# Mutating a nanobody against an orphan protein from Moritella

The target is an orphan protein from Moritella, and the sequence used here may be a single domain of it. The site is a largely helical surface with an adjoining loop, mixing charged and polar side chains with hydrophobic ones.

Target sequence: MLAVEFEILVKDGLALVSRVKQEIRFIRSCNYTQASLDILHTASFNLDSVEDLLNYANELALKNNDVAGEKVLIASHAIKKVQSMLSRQFDAELDCESQPWFENVAANIGICA

Starting binder, a 125-residue nanobody (VHH): QVQLVESGGGSVQAGGSLRLSCAASGSSISNYDMGWFRQAPGKEREGVAALGTLTGVRYYADSVKGRFTVSLDNAKNTVYLQMNSLKPEDTALYYCAAAKDIADLVYNPERINYWGQGTQVTVSA

Modelled complex:
Amino acid sequence: MLAVEFEILVKDGLALVSRVKQEIRFIRSCNYTQASLDILHTASFNLDSVEDLLNYANELALKNNDVAGEKVLIASHAIKKVQSMLSRQFDAELDCESQPWFENVAANIGICA
Amino acid sequence: QVQLVESGGGSVQAGGSLRLSCAASGSSISNYDMGWFRQAPGKEREGVAALGTLTGVRYYADSVKGRFTVSLDNAKNTVYLQMNSLKPEDTALYYCAAAKDIADLVYNPERINYWGQGTQVTVSA
Repeated sequence: MLAVEFEILVKDGLALVSRVKQEIRFIRSCNYTQASLDILHTASFNLDSVEDLLNYANELALKNNDVAGEKVLIASHAIKKVQSMLSRQFDAELDCESQPWFENVAANIGICA
Repeated sequence: QVQLVESGGGSVQAGGSLRLSCAASGSSISNYDMGWFRQAPGKEREGVAALGTLTGVRYYADSVKGRFTVSLDNAKNTVYLQMNSLKPEDTALYYCAAAKDIADLVYNPERINYWGQGTQVTVSA
């Protein structure tokens, strides 16, 4: 994968994280219980870690370090877990894997070994 | 660039039900949060429902809570508005909208750039 294509993949991952955070902020503004606040805090903390991981992946790629892709794959799994956790809280009818970014990660990085 | 096309409108007697559909093309609906708006003759457009497509969070205007349900079918790239226990005051042109921020669908409709053409719902007494 070309370095510029990898940078775009990371940028799109960060944009997806930003959108999940926007929905979390909206949830906080509308309805909350202590259980909901705990789940939202966990989700926000995990997404902050994912942002750090995606930025680190980009740093690794700039140094031609071949584990950069593994970090993006780990980030993608973590985002899916956050979406799944939140979706159970509201209604399980959403398909968290529908985002094109996940398909792009799988297609360009996703099958190891 | 997403294009939105509503369908499922029509005429129904009070107490009846309708399901509106909003088919999206040009982009995956999961790239947006989705909303439904309505405009009655001589009135301002008002928000009816919104759906956060990443978390499943839903919002409803007080006037429709308990009667309307928003839902998503990602395989069909389509959002639905199920309208039950319809009243004459629900008569309006219903629009689908897409935004990158669900808060815009609820609080900042002037920021919304992606709208359908609307589908008419008429509820007779």

All structures and binding outcomes here come from computation, not from experiment. Residues are numbered sequentially along each chain, not by an antibody scheme.

In the starting model, the binder's CDR1 loop lies against target Arg19, Ser98 and Gln99. CDR2 meets the helix carrying Glu23 and reaches Gln83 and Leu86, while CDR3 rests mainly on Phe26. Each trial makes one mutation in the parent, the best design so far, and is compared with it.

## Trial 1: Val106Leu

What happens when binder Val106, in CDR3, grows into leucine?

Result: The mutant is predicted to bind worse, so the starting design remains the parent. Both side chains pack against target Phe26, and the extra carbon finds no new partner. Elsewhere, binder Ser30 loses its hydrogen bonds to target Gln99, while binder Thr53 and Tyr59 gain hydrogen bonds. These mixed changes give no clear explanation.

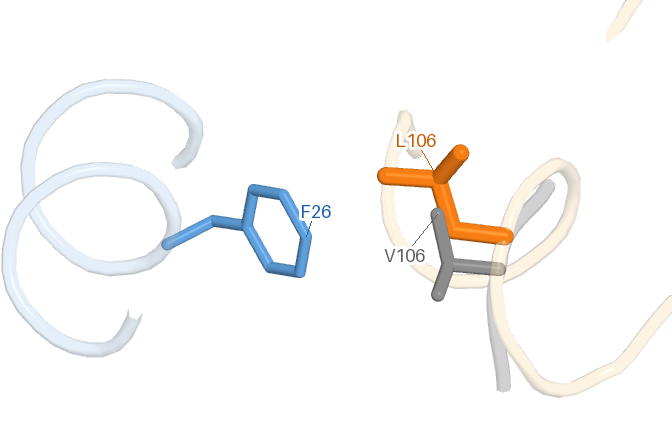
Val106Leu beside target Phe26, with the old side chain in gray, the new one in orange and target residues in blue. Each close-up shows one of several predicted models, with close polar atoms joined by dashes; the description keeps to bonds found in a majority of the models.

## Trial 2: Ile102Thr

How does the design fare with threonine in place of CDR3's Ile102?

Result: It comes out far behind in the prediction, and Ile102 stays. Isoleucine packs against target Glu23 and Phe26, whereas the mutant cannot be placed reliably on the target. Threonine is also branched, but smaller and polar, so it probably offers too little hydrophobic surface to the Phe26 ring.

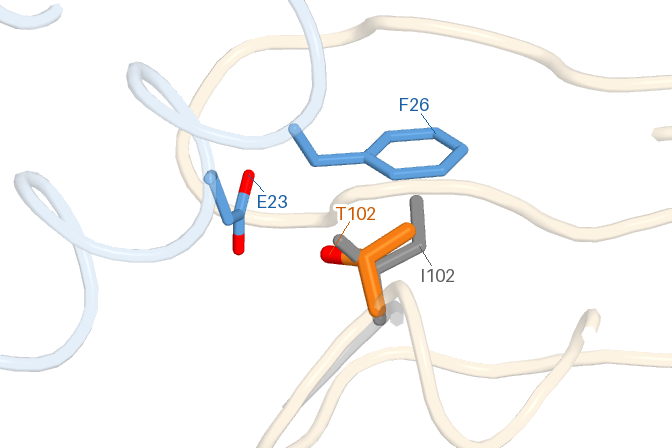
Ile102Thr with target Glu23 and Phe26.

## Trial 3: Thr55Met

What follows from changing Thr55, in CDR2, to methionine?

Result: A much weaker binder is expected, and the parent is kept. Thr55 hydrogen-bonds to target Glu23 through both backbone and side chain, and packs against Glu23 and Leu86. The methionine version yields no trustworthy model of the complex. Losing the hydroxyl and adding length could both contribute.

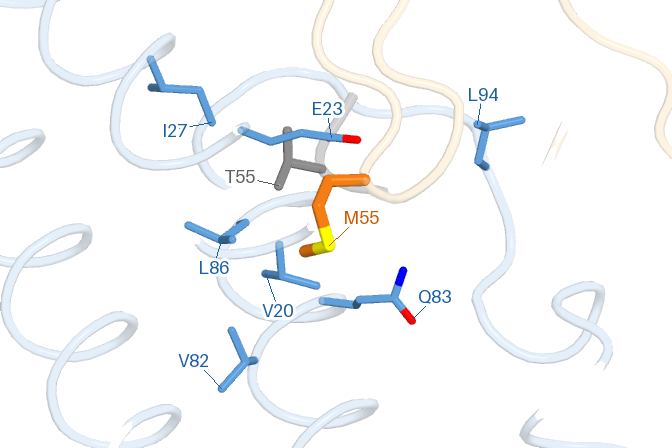
Thr55Met among target residues including Glu23, Gln83 and Leu86.

## Trial 4: Tyr32Arg

Suppose CDR1's Tyr32 becomes arginine. Which way does the prediction move?

Result: The mutant comes out behind and is set aside. The backbone of Tyr32 hydrogen-bonds to target Arg19, but Arg32 only grazes that residue. A positive charge near Arg19 may be unwelcome, or the tyrosine may help hold the loop in shape. New hydrogen bonds from binder Thr53 and Asn74 apparently fail to compensate.

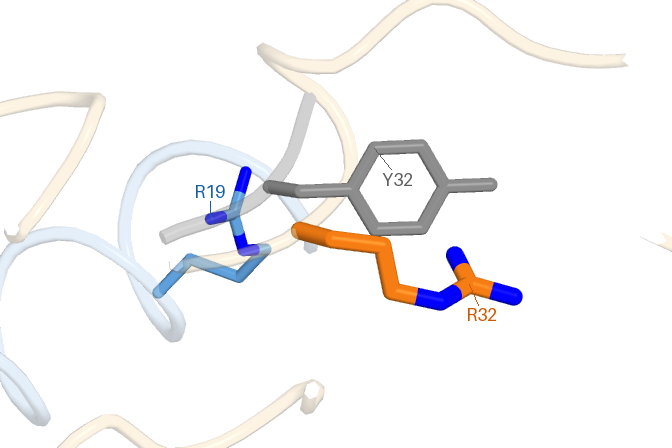
Tyr32Arg next to target Arg19.

## Trial 5: Ser30Tyr

What does tyrosine do in place of Ser30, also in CDR1?

Result: This design is predicted to bind far better and becomes the parent. Ser30 hydrogen-bonds to target Ser98 and Gln99 and packs against Gln99. Tyr30 gives up those hydrogen bonds, but packs against both residues and reaches the backbone of target Asp95 with a new one. The backbone hydrogen bond to Arg19 survives. The likely benefit is a broad ring covering surface that serine is too small to reach.

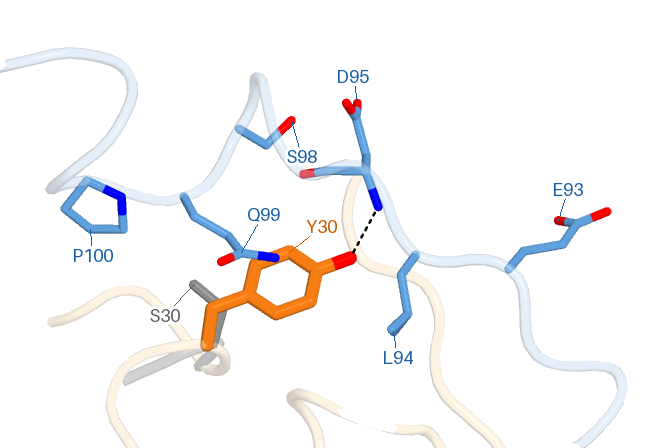
Ser30Tyr with target residues including Asp95, Ser98 and Gln99.

## Trial 6: Thr55Tyr

With Tyr30 in place, what is the effect of tyrosine at CDR2 position 55?

Result: Predicted binding is far worse, so Thr55 is retained. As with methionine, no dependable arrangement of the complex emerges. Tyrosine has a hydroxyl, but carries it at the far end of a large ring, where it is unlikely to reproduce threonine's short hydrogen bond to target Glu23.

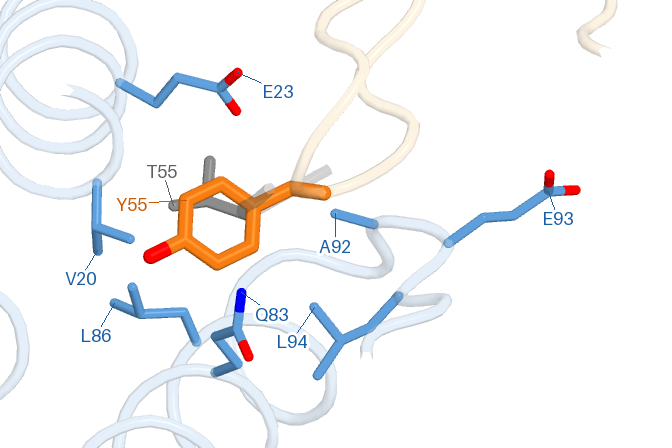
Thr55Tyr with nearby target residues, including Glu23, Leu86 and Leu94.

## Trial 7: Arg58Asn

How does swapping CDR2's Arg58 for asparagine compare?

Result: The two designs are about level in the prediction, and the parent stays. Arg58 hydrogen-bonds to the backbone of target Phe90, while the shorter Asn58 only brushes Ile27 and Phe90. Binder Asn31 also loses its backbone hydrogen bond to target Arg19, and binder Asp101 gains a hydrogen bond to Gln22. Either the arginine contributes little or these changes cancel.

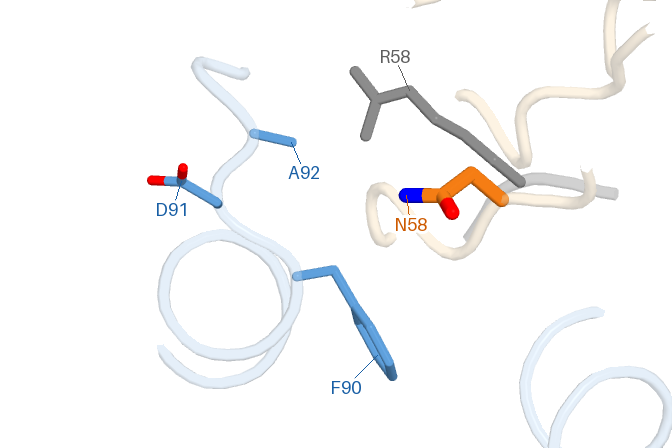
Arg58Asn near target Phe90, Asp91 and Ala92.

## Trial 8: Thr53His

What if histidine replaces Thr53 in CDR2?

Result: The mutant is expected to be a far weaker binder and is dropped. Thr53 makes a backbone hydrogen bond to target Glu23, whereas His53 has only glancing contact with Arg19, Glu23, Leu94 and Gln99. Target Arg19 also loses its salt bridge with binder Asp33 and its hydrogen bond to the Asn31 backbone. The bulkier ring seems to unsettle the polar network around Arg19.

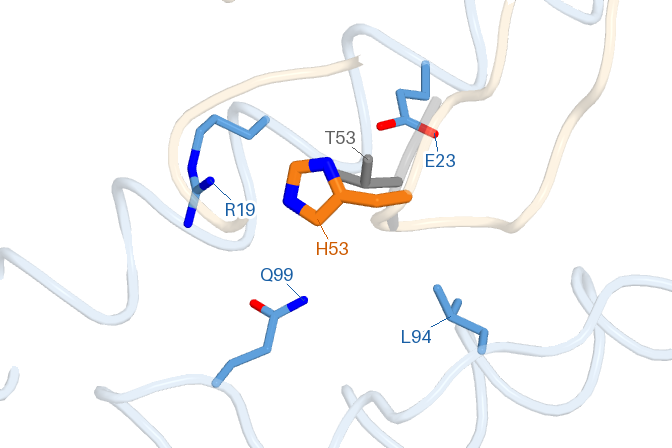
Thr53His with target Arg19, Glu23, Leu94 and Gln99.

## Trial 9: Thr55Phe

Where does phenylalanine at CDR2 position 55 leave the design?

Result: It lands far behind in the prediction, leaving the parent unchanged. Threonine's contacts with target Glu23 and Leu86 again give way to an uncertain model. Methionine, tyrosine and phenylalanine are all larger than threonine and lack a hydroxyl near the backbone. Crowding and lost hydrogen bonding both fit, and these trials cannot separate them.

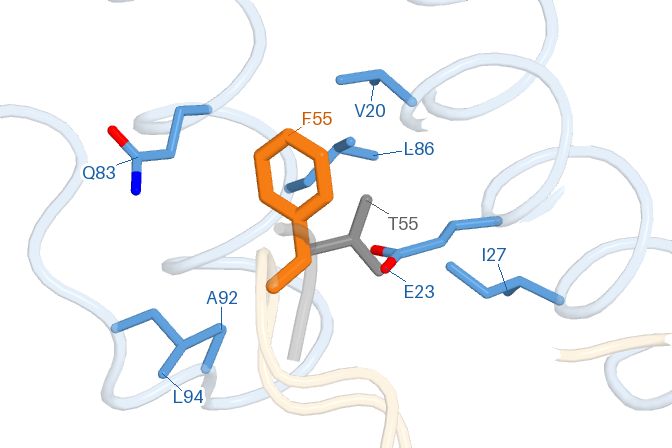
Thr55Phe amid target residues including Glu23, Ile27 and Leu86.

## Trial 10: Ile102Thr

How does this CDR3 mutation fare in a parent that carries Tyr30?

Result: Once more it is predicted to bind far worse, and isoleucine stays. This time the complex can be modelled: Thr102 still packs against target Phe26 but no longer against Glu23. Binder Tyr30 and Arg58 also lose their hydrogen bonds to the target backbone. The agreement between two parents supports a need for isoleucine's hydrophobic bulk.

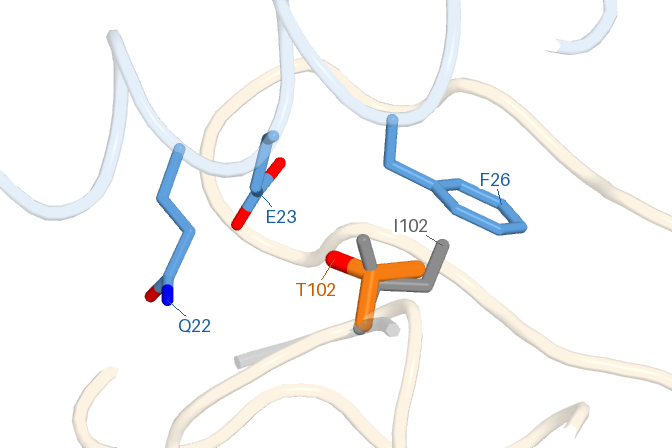
Ile102Thr beside target Gln22, Glu23 and Phe26.

## Trial 11: Ser28Asp

What comes of adding a negative charge by turning CDR1's Ser28 into aspartate?

Result: Predicted binding is essentially unchanged, and Ser28 is kept. Either residue packs against target Pro100, and no other contact shifts. The carboxylate finds no charged partner, which suggests a tolerant position at the rim of the interface.

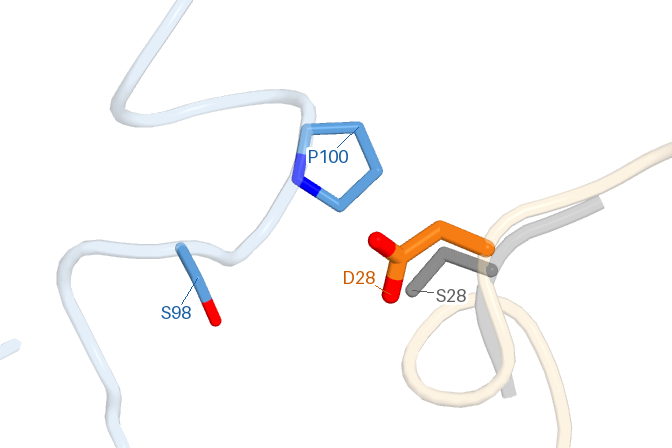
Ser28Asp near target Ser98 and Pro100.

## Trial 12: Tyr59Arg

What happens when arginine takes over from Tyr59 in CDR2?

Result: The prediction puts mutant and parent roughly even, so tyrosine remains. Both side chains pack against target Phe26. Arginine's long stem and flat guanidinium group can lie along an aromatic ring, which may let it stand in for tyrosine.

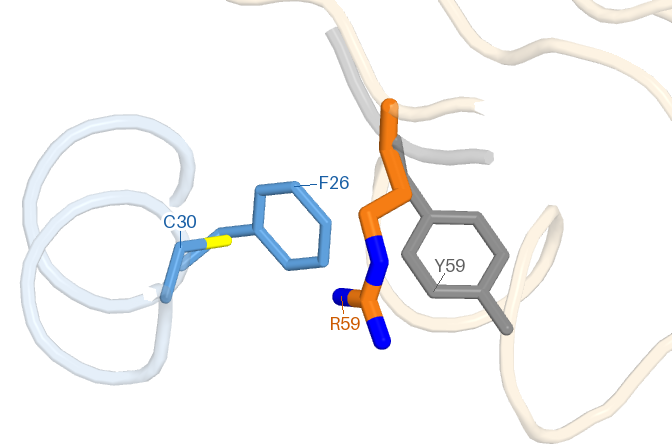
Tyr59Arg with target Phe26 and Cys30.

## Trial 13: Leu54Ile

How does the design respond when CDR2's Leu54 becomes its isomer, isoleucine?

Result: A far weaker binder is expected, and Leu54 stays. Leucine packs against target Leu16, Arg19, Val20 and Glu23, with backbone hydrogen bonds to Glu23 and Gln83. Isoleucine loses Leu16 and exchanges the Gln83 hydrogen bond for packing, while binder Asn31 and Arg58 lose hydrogen bonds too. Branching closer to the backbone probably shortens its reach, so shape appears to matter even at equal size.

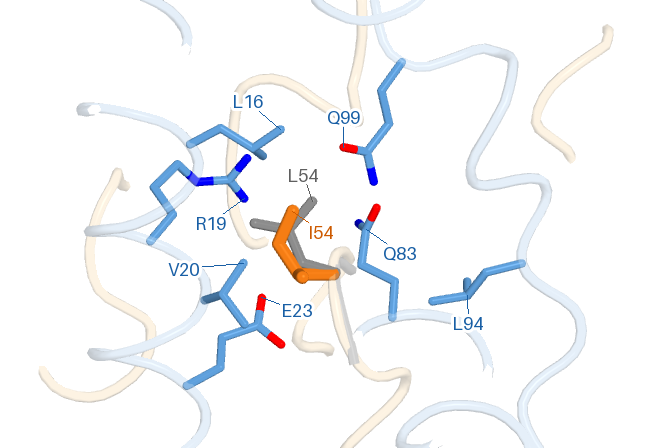
Leu54Ile among target residues including Leu16, Arg19, Val20 and Gln83.

## Trial 14: Tyr30Arg

What does exchanging CDR1's Tyr30 for arginine bring?

Result: The mutant falls far behind in the prediction, and Tyr30 is kept. Arg30 retains the backbone hydrogen bond to target Arg19 and the packing on Ser98, and adds hydrogen bonds to Ser98 and Gln99. It loses the Asp95 hydrogen bond and the packing on Gln99, and binder Ser28 leaves target Pro100. Its hydrogen bonding resembles serine's, suggesting that the aromatic ring is what sets tyrosine apart.

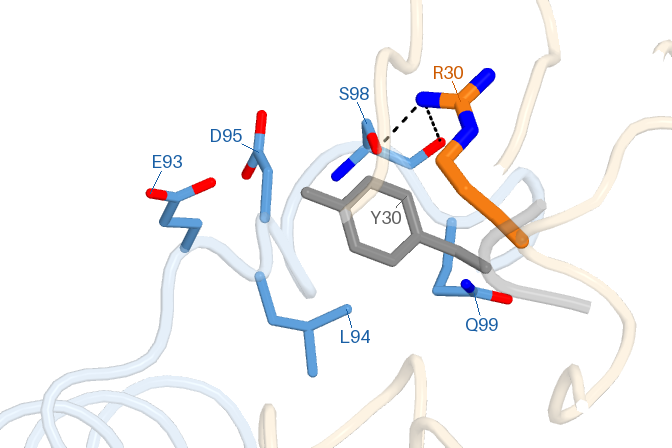
Tyr30Arg with target residues including Asp95, Ser98 and Gln99.

## Trial 15: Val106Phe

What is the outcome of placing phenylalanine at CDR3's Val106?

Result: The mutant is predicted to bind better and becomes the new parent. Like valine, Phe106 packs against target Phe26, but now ring meets ring. Since leucine did not help, aromatic shape is a likelier cause than added size.

Distant contacts also shift. Binder Tyr30 trades its hydrogen bond to target Asp95 for packing on Pro100, Thr53 switches its hydrogen bonding from Glu23 to Arg19, and the Leu54 backbone gains a hydrogen bond to Gln99. These may share in the gain.

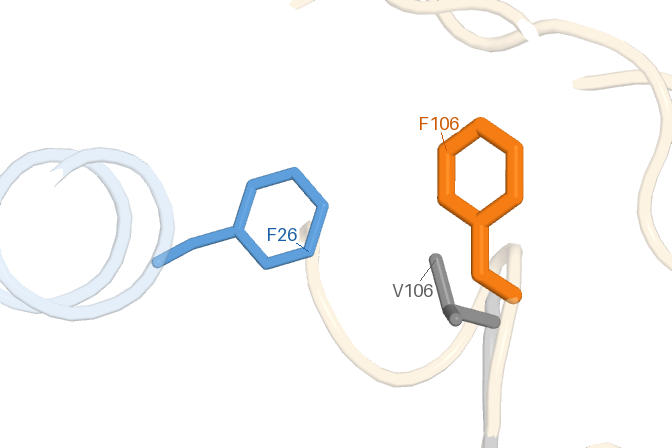
Val106Phe beside target Phe26.

## Trial 16: Phe106Met

How does methionine compare with phenylalanine at this CDR3 position?

Result: It is expected to be a much weaker binder, so Phe106 stays. Met106 still packs against target Phe26 and nothing else changes, so the contacts alone do not explain the drop. A rigid, flat ring plausibly fits Phe26 better than a flexible chain does.

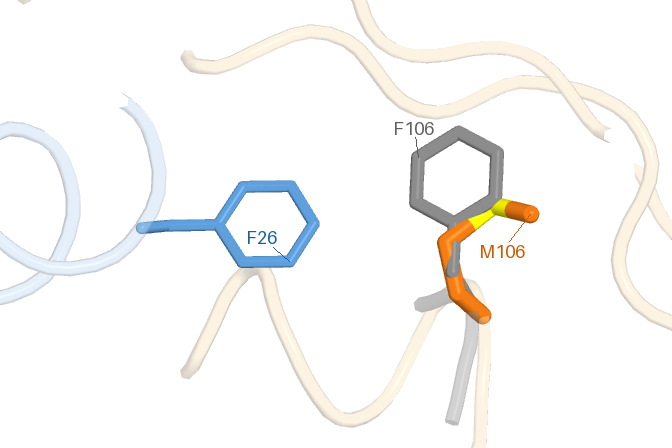
Phe106Met against target Phe26.

## Trial 17: Tyr59Asn

What follows when CDR2's Tyr59 is shortened to asparagine?

Result: The mutant comes out behind in the prediction and is not adopted. In this parent, Tyr59 hydrogen-bonds to target Glu23 and packs against Glu23, Phe26 and Ile27. Asn59 packs only against Phe26 and Cys30, and binder Tyr107 also loses contact with Phe26. As arginine was tolerated in an earlier parent, the position seems to need reach and packing surface more than a ring.

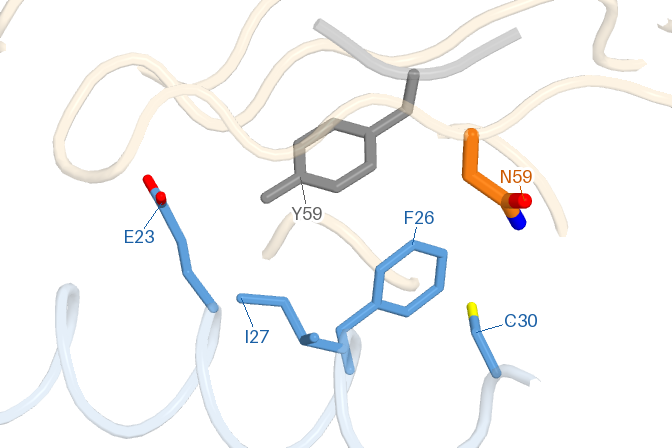
Tyr59Asn with target Glu23, Phe26, Ile27 and Cys30.

## The best design

The best design carries Ser30Tyr and Val106Phe. It is predicted to bind far better than the starting nanobody, and its interface is modelled with confidence.

Final sequence: QVQLVESGGGSVQAGGSLRLSCAASGSSIYNYDMGWFRQAPGKEREGVAALGTLTGVRYYADSVKGRFTVSLDNAKNTVYLQMNSLKPEDTALYYCAAAKDIADLFYNPERINYWGQGTQVTVSA

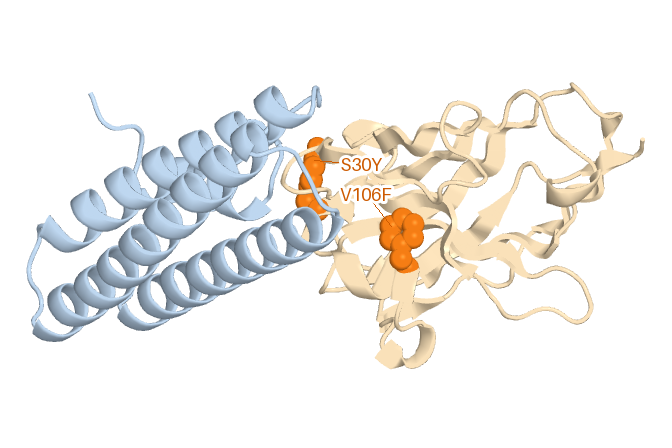
The whole final complex, with the target in pale blue, the binder in pale orange and the side chains that differ from the start as orange spheres.

## What this target wants from a binder

The predictions favor aromatic side chains at two binder positions: tyrosine at 30, lying over target Ser98, Gln99 and Pro100, and phenylalanine at 106, against target Phe26. That ring is also met by binder Ile102, which appears to need its hydrophobic bulk, and by position 59, where a long side chain such as tyrosine or arginine serves.

In CDR2, the predictions favor a close fit: leucine at 54 to reach target Leu16 and Val20, and small, polar threonines at 53 and 55 to hydrogen-bond with target Arg19 and Glu23. They also favor preserving the contacts of CDR1 with Arg19, made through its backbone and the Asp33 salt bridge. Binder positions 28 and 58 look more forgiving, though each was tried with only one substitute.

The changes to avoid, on these predictions, are bulky residues at 53 or 55, isoleucine at 54, arginine at 30 or 32, asparagine at 59, threonine at 102, and leucine or methionine at 106.